# Fitting an antibody to an acidic patch on a MoaD family protein

A surface rich in carboxylates is costly to cover, because each buried charge gives up water and needs a new partner. This site on a MoaD family protein from Eubacteriales mixes glutamates and aspartates with aromatic and aliphatic side chains, so a binder must accommodate both kinds of chemistry. All structures and binding outcomes here come from computational prediction, and none has been measured.

Target sequence: MAIYVKFMSYLSNITGTSEYHIKNPCKTMEDVMEHLMDQFPDLREELFDEFGDIGYIYQIILNGRRILWPGEKEISVLPGDEILFLAFLGGG

Starting antibody Fv: VH: QVQLQQSGGGSVKPGGSLKLSCSASGFQSLQAKFSWVRQTPEKRLEWVASMKILLPALYPDTVKGRFTISRDTVKNIVYLQMSSLRSEDTAMYYCVRTGLTGRYWGQGTTVTVSS VL: DVLLTQTPLSLPVSLGEQASISCRSSQSLLDSRGNNLLEWYLQKPGQSPKLLIYKASNRASGVPDRFSGSGSGTDFTLKISRVEAEDLGIYYCFQNLQVPYTFGGGTKLEIK

Predicted complex (target, then binder):
């Protein structure tokens, strides 16, 4: 069973896909993010601002609940979980 | 790798207008911070504008109301519209992109305001 | 507005010598998370400024470890442990805590 990731809007242009399945073992959201940043290097530069916080136009949704980054980076994840990366519309 | 190429400088009389352009290549971040920084003939550096998408632009009082920063996210061009120019605005103008891992500076564009 | 005062204005050195540059802020540069929002830049002749240090003490990527930043609140120091010819130029401190963001007046590092 995989962790299911969806990239909405501009983020799918960055990753080249709207859906991605993590088959690697991940225990926390931090593990998930490290995997995604390794898989999609440009995502690291797009998601985070100059201070290392998630950019204000983005949200991370775990199983329908918004999570704070990096404040909730140690939240547990399980196979079958769904993670959605949302972006507010910008110019472009 | 990100590169910034500037254009649009020149000489104008006091009260005149110019529009500076800063064309970005390489990875284009939607939420990146863009700034304009100028360097006077005395080599002093002054910040003159910053923007992030969907937020109001920020300016020092010295240029507020006369300068406007904007970004075309489709063409990946950042602009500085300058109006009501004064001799004190004479400087080398740099565009700067600020992100998580870097500060990327353009090559500079000279603006001269003189009679 | 936050005033940044750099000393000295000019710093003549011999190659291999240590150099120390001071930046003092008229107001604390600590943000709510305890980060000092002070940066150091080097502008070599004919070039754009380049980032050396961010958050007072973190070296930017590709910056040699002979550069170090220290200080907190209002007093900051950039040190170069062994000056090399490629280190010559003008050094600026910069604060990005409060609008308007401001630069120090610069310190010219030059060979004796």
């Amino acid at each position: 069973m995989a962790i299911y990731v969806k990239f909405m809007s501009y983020l799918s242009n960055i990753t080249g896909t709207s859906e991605y399945h993590i088959k690697n073992p991940c225990k926390t959201m931090e593990d998930v993010m490290e995997h995604l940043m390794d898989q999609f290097p440009d995502l690291r530069e797009e998601l985070f601002d100059e201070f290392g916080d998630i950019g204000y136009i983005y949200q991370i949704i775990l199983n329908g609940r918004r999570i704070l980054w990096p404040g909730e980076k140690e939240i547990s994840v399980l196979p079958g979980d769904e993670i959605l990366f949302l972006a507010f519309l910008g110019g472009g | 790798q990100v590169q910034l190429q500037q254009s649009g400088g020149g000489s104008v009389k006091p009260g005149g207008s110019l529009k500076l352009s800063c064309s970005a290549s390489g990875f284009q971040s939607l939420q990146a911070k863009f700034s304009w920084v100028r360097q006077t003939p005395e080599k002093r550096l002054e910040w003159v504008a910053s923007m992030k998408i969907l937020l109001p632009a920020l300016y020092p009082d010295t240029v507020k109301g006369r300068f406007t920063i904007s970004r075309d996210t489709v063409k990946n061009i950042v602009y500085l519209q300058m109006s009501s120019l004064r001799s004190e605005d004479t400087a080398m103008y740099y565009c700067v992109r600020t992100g998580l891992t870097g500060r990327y500076w353009g090559q500079g564009t000279t603006v001269t305001v003189s009679s | 507005d936050v005033l940044l005062t750099q000393t000295p204005l000019s710093l003549p050195v011999s190659l291999g010598e240590q150099a120390s540059i001071s930046c003092r802020s008229s107001q604390s540069l600590l943000d709510s998370r305890g980060n000092n929002l002070l940066e150091w830049y080097l502008q070599k002749p004919g070039q754009s400024p380049k980032l050396l240090i961010y958050k007072a003490s973190n070296r930017a990527s590709g910056v040699p470890d002979r550069f170090s930043g220290s200080g907190s609140g209002t007093d900051f120091t950039l040190k170069i442990s062994r000056v090399e010819a490629e280190d010559l130029g003008i050094y600026y401190c910069f604060q990005n805590l409060q609008v308007p963001y401001t630069f120090g007046g610069g310190t010219k590092l030059e060979i004796k």

Numbering is sequential along each chain. Antibody residues are marked heavy or light, and unmarked residues belong to the target. Each mutant is built on, and compared with, the template: the best design so far.

## Heavy S29R/T98I/L100Y and light R33Q

This mutant ranks worse than the starting design, which remains the template. Originally, heavy Ser29 hydrogen-bonds to Glu46, heavy Thr98 rests on Glu50, heavy Leu100 meets Arg44 and Phe48, and light Arg33 forms a salt bridge with Asp53. Glutamine cannot supply that last charge pair, but the mutant has no reliable pose, and no single change can be blamed.

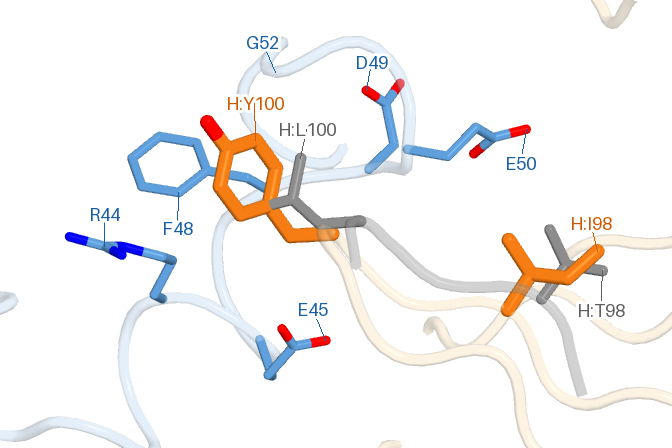
Heavy L100Y/T98I near Arg44, Phe48 and Glu50, with old side chains gray, new ones orange and target residues blue. Throughout, dashed lines are the polar contacts of just the one model drawn; the text follows the consensus of the predictions, so the two can differ.

## Heavy S29T/K33N/T101Y

Predicted affinity is far lower with these three changes, and they are dropped. Asparagine removes the charge that pairs heavy Lys33 with Glu50, a large ring replaces heavy Thr101 where it hydrogen-bonds to Glu45, and heavy position 29 gains a methyl branch beside Glu46. Lost attraction or crowding could contribute, though the model cannot place this mutant with confidence.

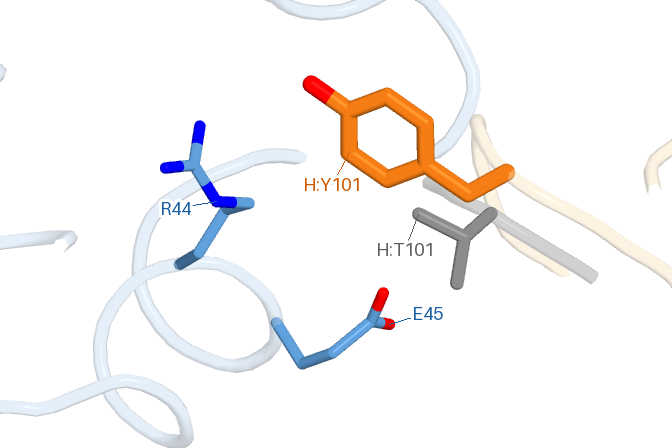
Heavy T101Y beside Arg44 and Glu45, with the mutant laid onto the template's pose.

## Heavy Q31M/K52R/G99R/G102N

Computed binding goes up, and this mutant becomes the template. Where heavy Gly99 only grazes Glu50, arginine hydrogen-bonds to the backbone of Glu45, Glu46 and Phe48. Its guanidinium group is well suited to carbonyl oxygens at the end of a helix. Heavy Met31 gives up glutamine's bonds to the target backbone, keeps its own backbone bond to Glu46, and lies along Gly55, Tyr56, Ile57 and Tyr58.

Arginine thus seems to take over the polar role while methionine covers a more hydrophobic stretch, although neither change is tested alone. Heavy Arg52 and heavy Asn102 make only marginal contact, and the salt bridges from heavy positions 33 and 52 to Glu50 disappear.

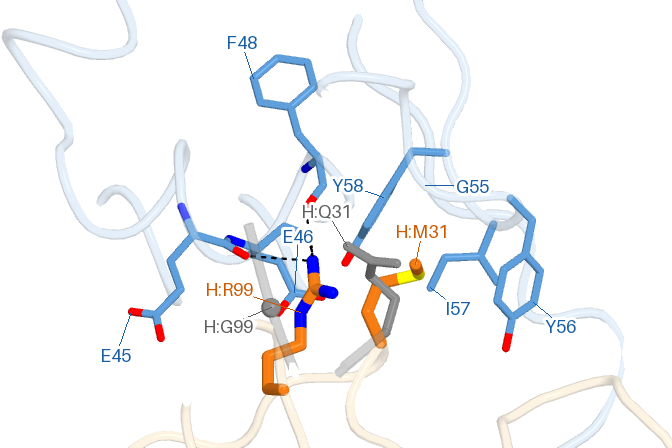
Heavy Q31M/G99R with Glu45, Glu46, Phe48 and Gly55 through Tyr58.

## Heavy L30A/M31H/I53W/R99H

The combination is far inferior by the score and is discarded. Alanine shortens heavy Leu30, which touches Tyr10, Ile57 and Leu89, while tryptophan adds bulk at heavy position 53 near Ile57 and Leu89. Histidine lacks both the flexibility of heavy Met31 and the reach of heavy Arg99. Without a dependable pose, these remain possible causes.

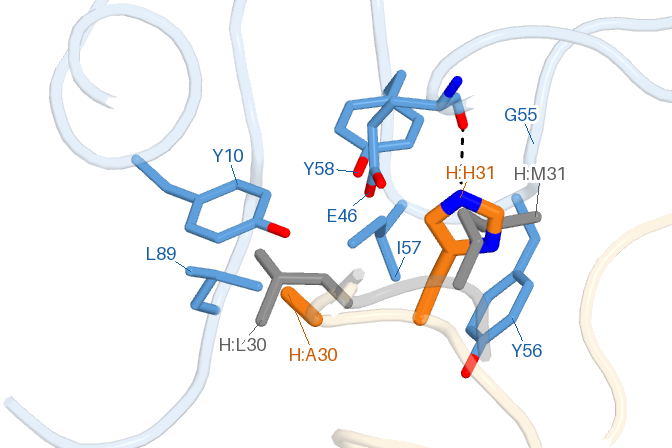
Heavy M31H/L30A among Tyr10, Glu46, Tyr56, Ile57 and Leu89.

## Heavy L58Q/L100Y and light V99T

Together these changes are predicted to boost binding, and all are carried forward. Heavy Leu100 lies against Glu45, Asp49 and Glu50, whereas tyrosine settles on Arg44 and Glu45, where a ring can cover the aliphatic stems of charged side chains. Heavy Arg99 adds a bond to the Leu47 backbone and contact with Phe48, and heavy Asn102 closes on Glu45. The other two positions have no steady target contact before or after, so tyrosine is the likeliest contributor, though it is not isolated.

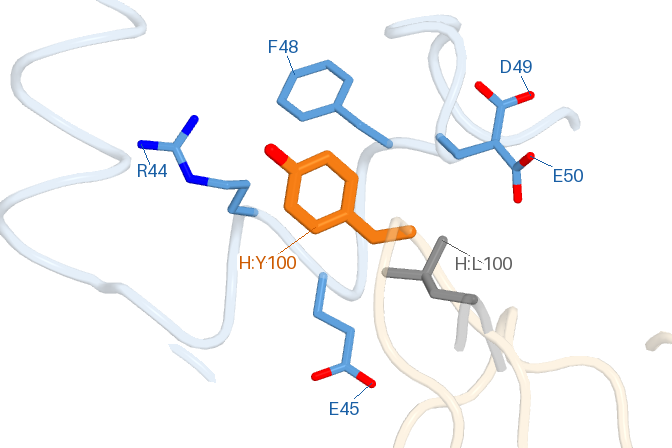
Heavy L100Y with Arg44, Glu45, Phe48, Asp49 and Glu50.

## Heavy T101P

Proline alone sends computed binding sharply down, and the threonine stays. Heavy Thr101 only brushes Glu50 in this template, so contacts do not explain the loss, and the mutant cannot be placed reliably. Proline restricts the backbone and removes an amide hydrogen, which may distort the loop carrying heavy Arg99 and heavy Tyr100.

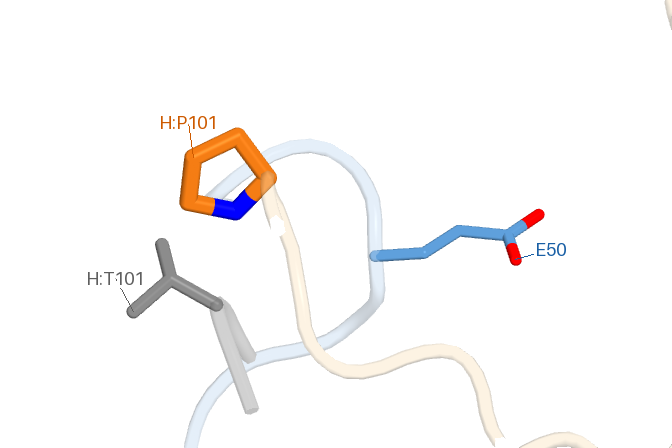
Heavy T101P next to Glu50.

## Heavy L30V/R103F and light E39D

Predicted affinity is lower, leaving the template unchanged. The shorter heavy Val30 keeps Tyr10 and the backbone bond to Glu46 but no longer reaches Ile57 or Leu89. Heavy Phe103 forfeits arginine's salt bridge with Glu50, and light Lys55 loses its bond to that residue's backbone. Light Asp39 does withdraw a like charge from Glu50, but any relief appears too small to offset the losses.

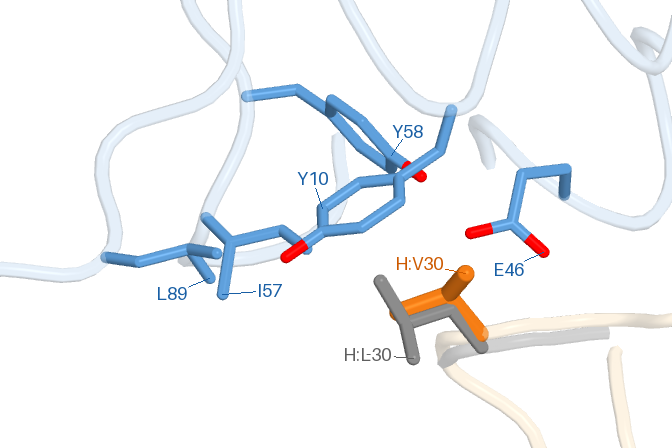
Heavy L30V with Tyr10, Glu46, Ile57, Tyr58 and Leu89.

## Heavy S29D/L55F/Y100E/N102M

This mutant ranks far worse and is set aside. It introduces carboxylates where heavy Ser29 bonds to Glu46 and heavy Tyr100 covers Arg44 and Glu45, making repulsion from the glutamates plausible. The changes at heavy Leu55, on Tyr56, and heavy Asn102, on Glu45, may also matter, and no trustworthy pose emerges to separate them.

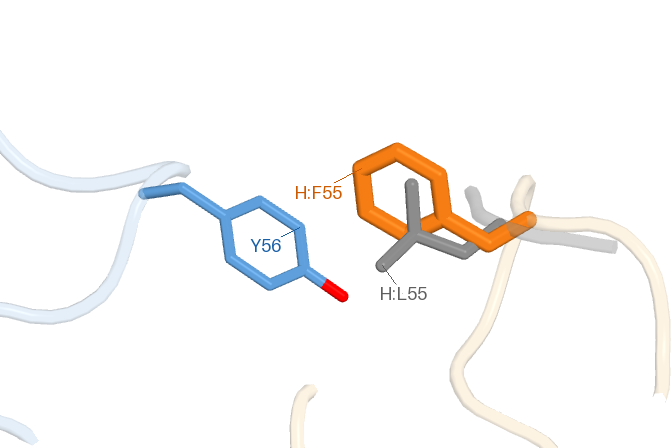
Heavy L55F beside Tyr56, with the mutant laid onto the template's pose.

## Heavy Q28F/I53L/Y100F and light R33N

These changes are predicted to diminish binding and are not kept. Heavy Phe100, lacking tyrosine's hydroxyl, sits on Asp49 and Glu50 instead of Arg44 and Glu45. Light Asn33 loses the salt bridge to Asp53, and heavy Arg97 loses its bridge to Glu45. Heavy positions 28 and 53 retain their backbone bonds to Tyr10 and Tyr56, so the shifted ring and missing charge pairs are the likelier causes.

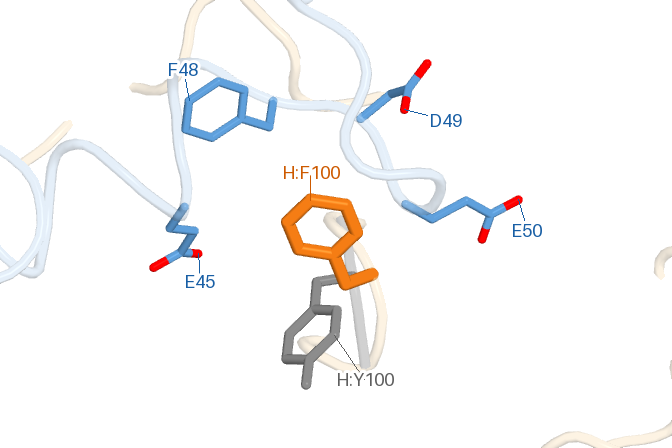
Heavy Y100F near Glu45, Phe48, Asp49 and Glu50, with the template laid onto the mutant's pose.

## Light L37R

Arginine at light position 37 is superior by the score and enters the template. Like leucine, it lies against Phe51, and light Tyr54 gains contact with Glu50. Arginine can pack against an aromatic ring while bringing positive charge to an acidic loop. That may explain the gain, although it forms no salt bridge in the model.

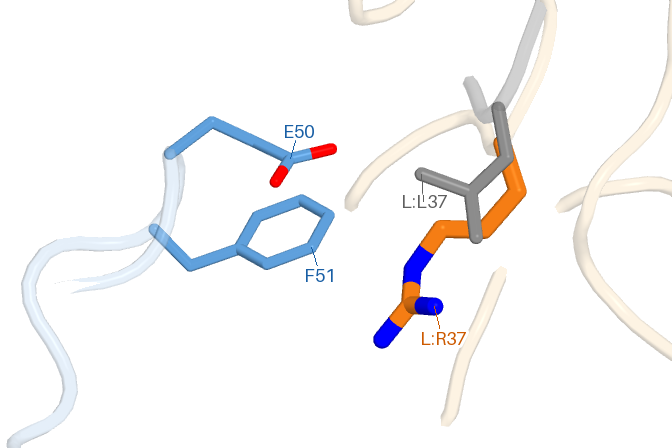
Light L37R with Glu50 and Phe51.

## Heavy F27Y/S29K and light R33V/R37G

Computed binding goes down steeply, so the template stands. The light changes remove the arginines facing Asp53 and Phe51. Heavy Phe27, nestled among Ile14, Asp42, Glu45 and Glu46, gains a hydroxyl, and a long lysine replaces heavy Ser29. The pose is too uncertain to show which disruption matters.

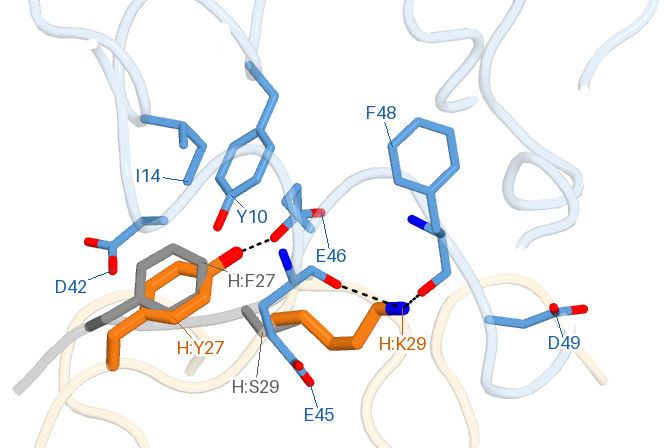
Heavy F27Y/S29K near Tyr10, Ile14, Asp42, Glu45 and Glu46.

## Heavy L55Q/Y100L/T101P

Predicted affinity is much lower, and the mutant is dropped. Heavy Gln55 still meets Tyr56, but heavy Leu100 trades Arg44, Glu45 and Phe48 for Glu50, which heavy Pro101 no longer holds. Heavy Arg99 also loses its bond to Leu47. This pattern fits the loop distortion suspected for proline alone.

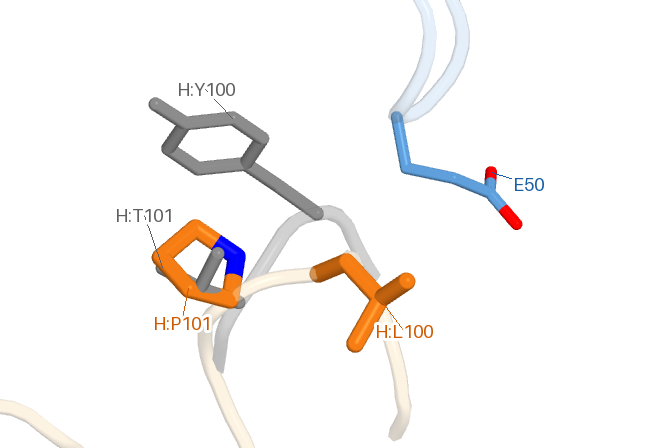
Heavy Y100L/T101P beside Glu50, with the template laid onto the mutant's pose.

## Heavy L55K/Y100L/T101P and light L37N

This combination ranks far worse and is not retained. Heavy Lys55 keeps Tyr56, but heavy Leu100 again moves to Glu50 and heavy Pro101 disengages. Light Asn37 lets go of Phe51, while heavy Met31 and heavy Arg99 lose their hydrogen bonds with Glu46, suggesting that the disturbance extends beyond one loop.

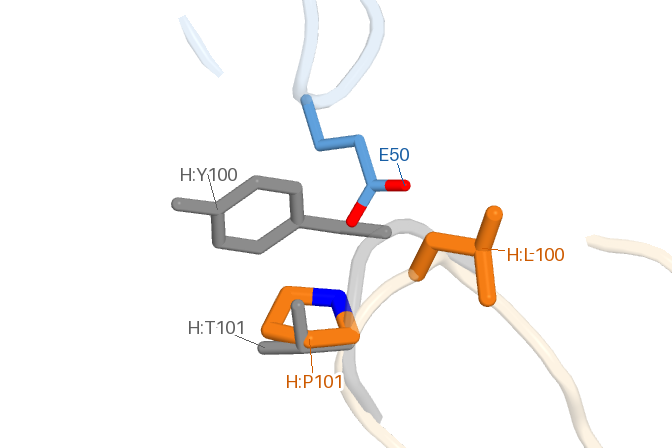
Heavy Y100L/T101P and Glu50, with the template superimposed on the mutant's pose.

## Heavy R52K/Y100L/T101P and light L37Q

These changes are predicted to diminish binding greatly, and none is kept. Heavy Lys52 only skims Tyr56, as arginine does, without recovering its original salt bridge to Glu50. Light Gln37 loses Phe51, heavy Met31 loses Glu46, and heavy positions 100 and 101 shift as before. The shared proline remains the leading suspect.

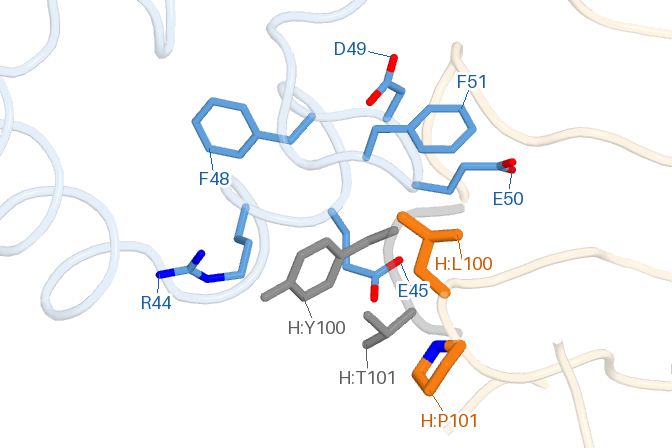
Heavy Y100L/T101P with Arg44, Glu45, Phe48, Glu50 and Phe51.

## Heavy L55Q

Glutamine alone leaves predicted affinity about the same, and the template keeps leucine. Either side chain rests on Tyr56, so this contact apparently tolerates a polar group. The large loss with heavy L55Q/Y100L/T101P therefore probably comes from its other two changes.

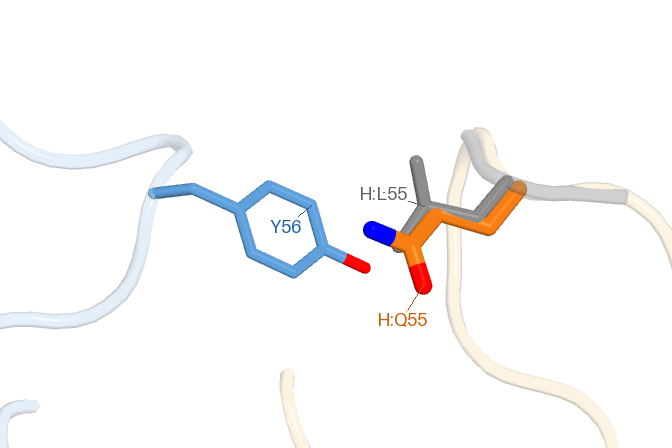
Heavy L55Q beside Tyr56.

## Heavy S29I/Y100F/T101R/Y104T

The mutant is far inferior by the score, and the template is retained. Isoleucine cannot reproduce the hydroxyl bond from heavy Ser29 to Glu46, heavy Tyr100 loses its hydroxyl, and arginine adds bulk where heavy Thr101 meets Glu50. Heavy Tyr104 has only glancing contact with Glu45 to lose. With no credible pose, the cause remains open.

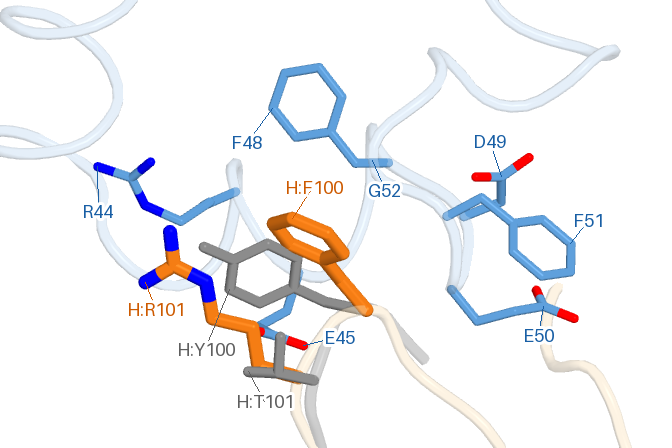
Heavy Y100F/T101R near Arg44, Glu45 and Phe48 through Gly52.

## The resulting design

The best design carries heavy Q31M/K52R/L58Q/G99R/L100Y/G102N and light L37R/V99T. It ranks far better than the start, and its interface is predicted with moderate confidence.

Final sequence: VH: QVQLQQSGGGSVKPGGSLKLSCSASGFQSLMAKFSWVRQTPEKRLEWVASMRILLPAQYPDTVKGRFTISRDTVKNIVYLQMSSLRSEDTAMYYCVRTRYTNRYWGQGTTVTVSS VL: DVLLTQTPLSLPVSLGEQASISCRSSQSLLDSRGNNRLEWYLQKPGQSPKLLIYKASNRASGVPDRFSGSGSGTDFTLKISRVEAEDLGIYYCFQNLQTPYTFGGGTKLEIK

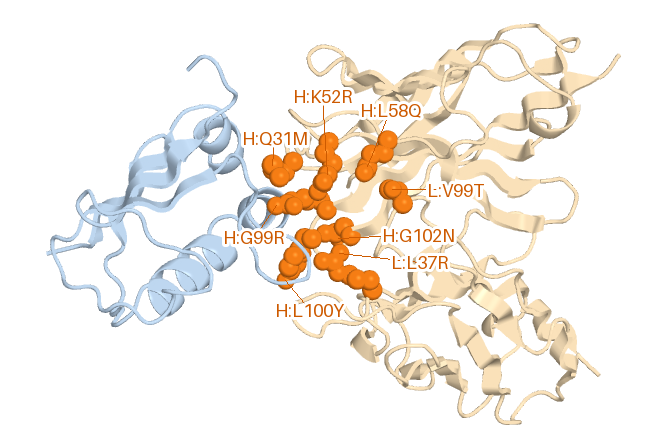
The whole final complex, with the target pale blue, the antibody pale orange and side chains that differ from the start as orange spheres.

## What the target wants

The predictions favor well-placed donors and positive charges along the acidic stretch: heavy Arg99 on the backbone from Glu45 to Phe48, heavy Arg97 with Glu45, heavy Arg103 with Glu50, and light Arg33 with Asp53. Light Arg37, against Phe51, is the only gain traced to a single change.

They also favor substantial packing groups: heavy Phe27 by Ile14, heavy Leu30 spanning Tyr10, Ile57 and Leu89, heavy Met31 along Gly55 to Tyr58, and heavy Tyr100 over Arg44, Glu45 and Phe48. Heavy position 55 accepts leucine or glutamine.

The clearest thing to avoid is proline at heavy position 101. On the weaker evidence of combined changes, the predictions also disfavor replacing the small, hydrogen-bonding heavy Ser29, shortening heavy Leu30, exchanging heavy Tyr100, removing the interface arginines, and adding carboxylates opposite the target's own.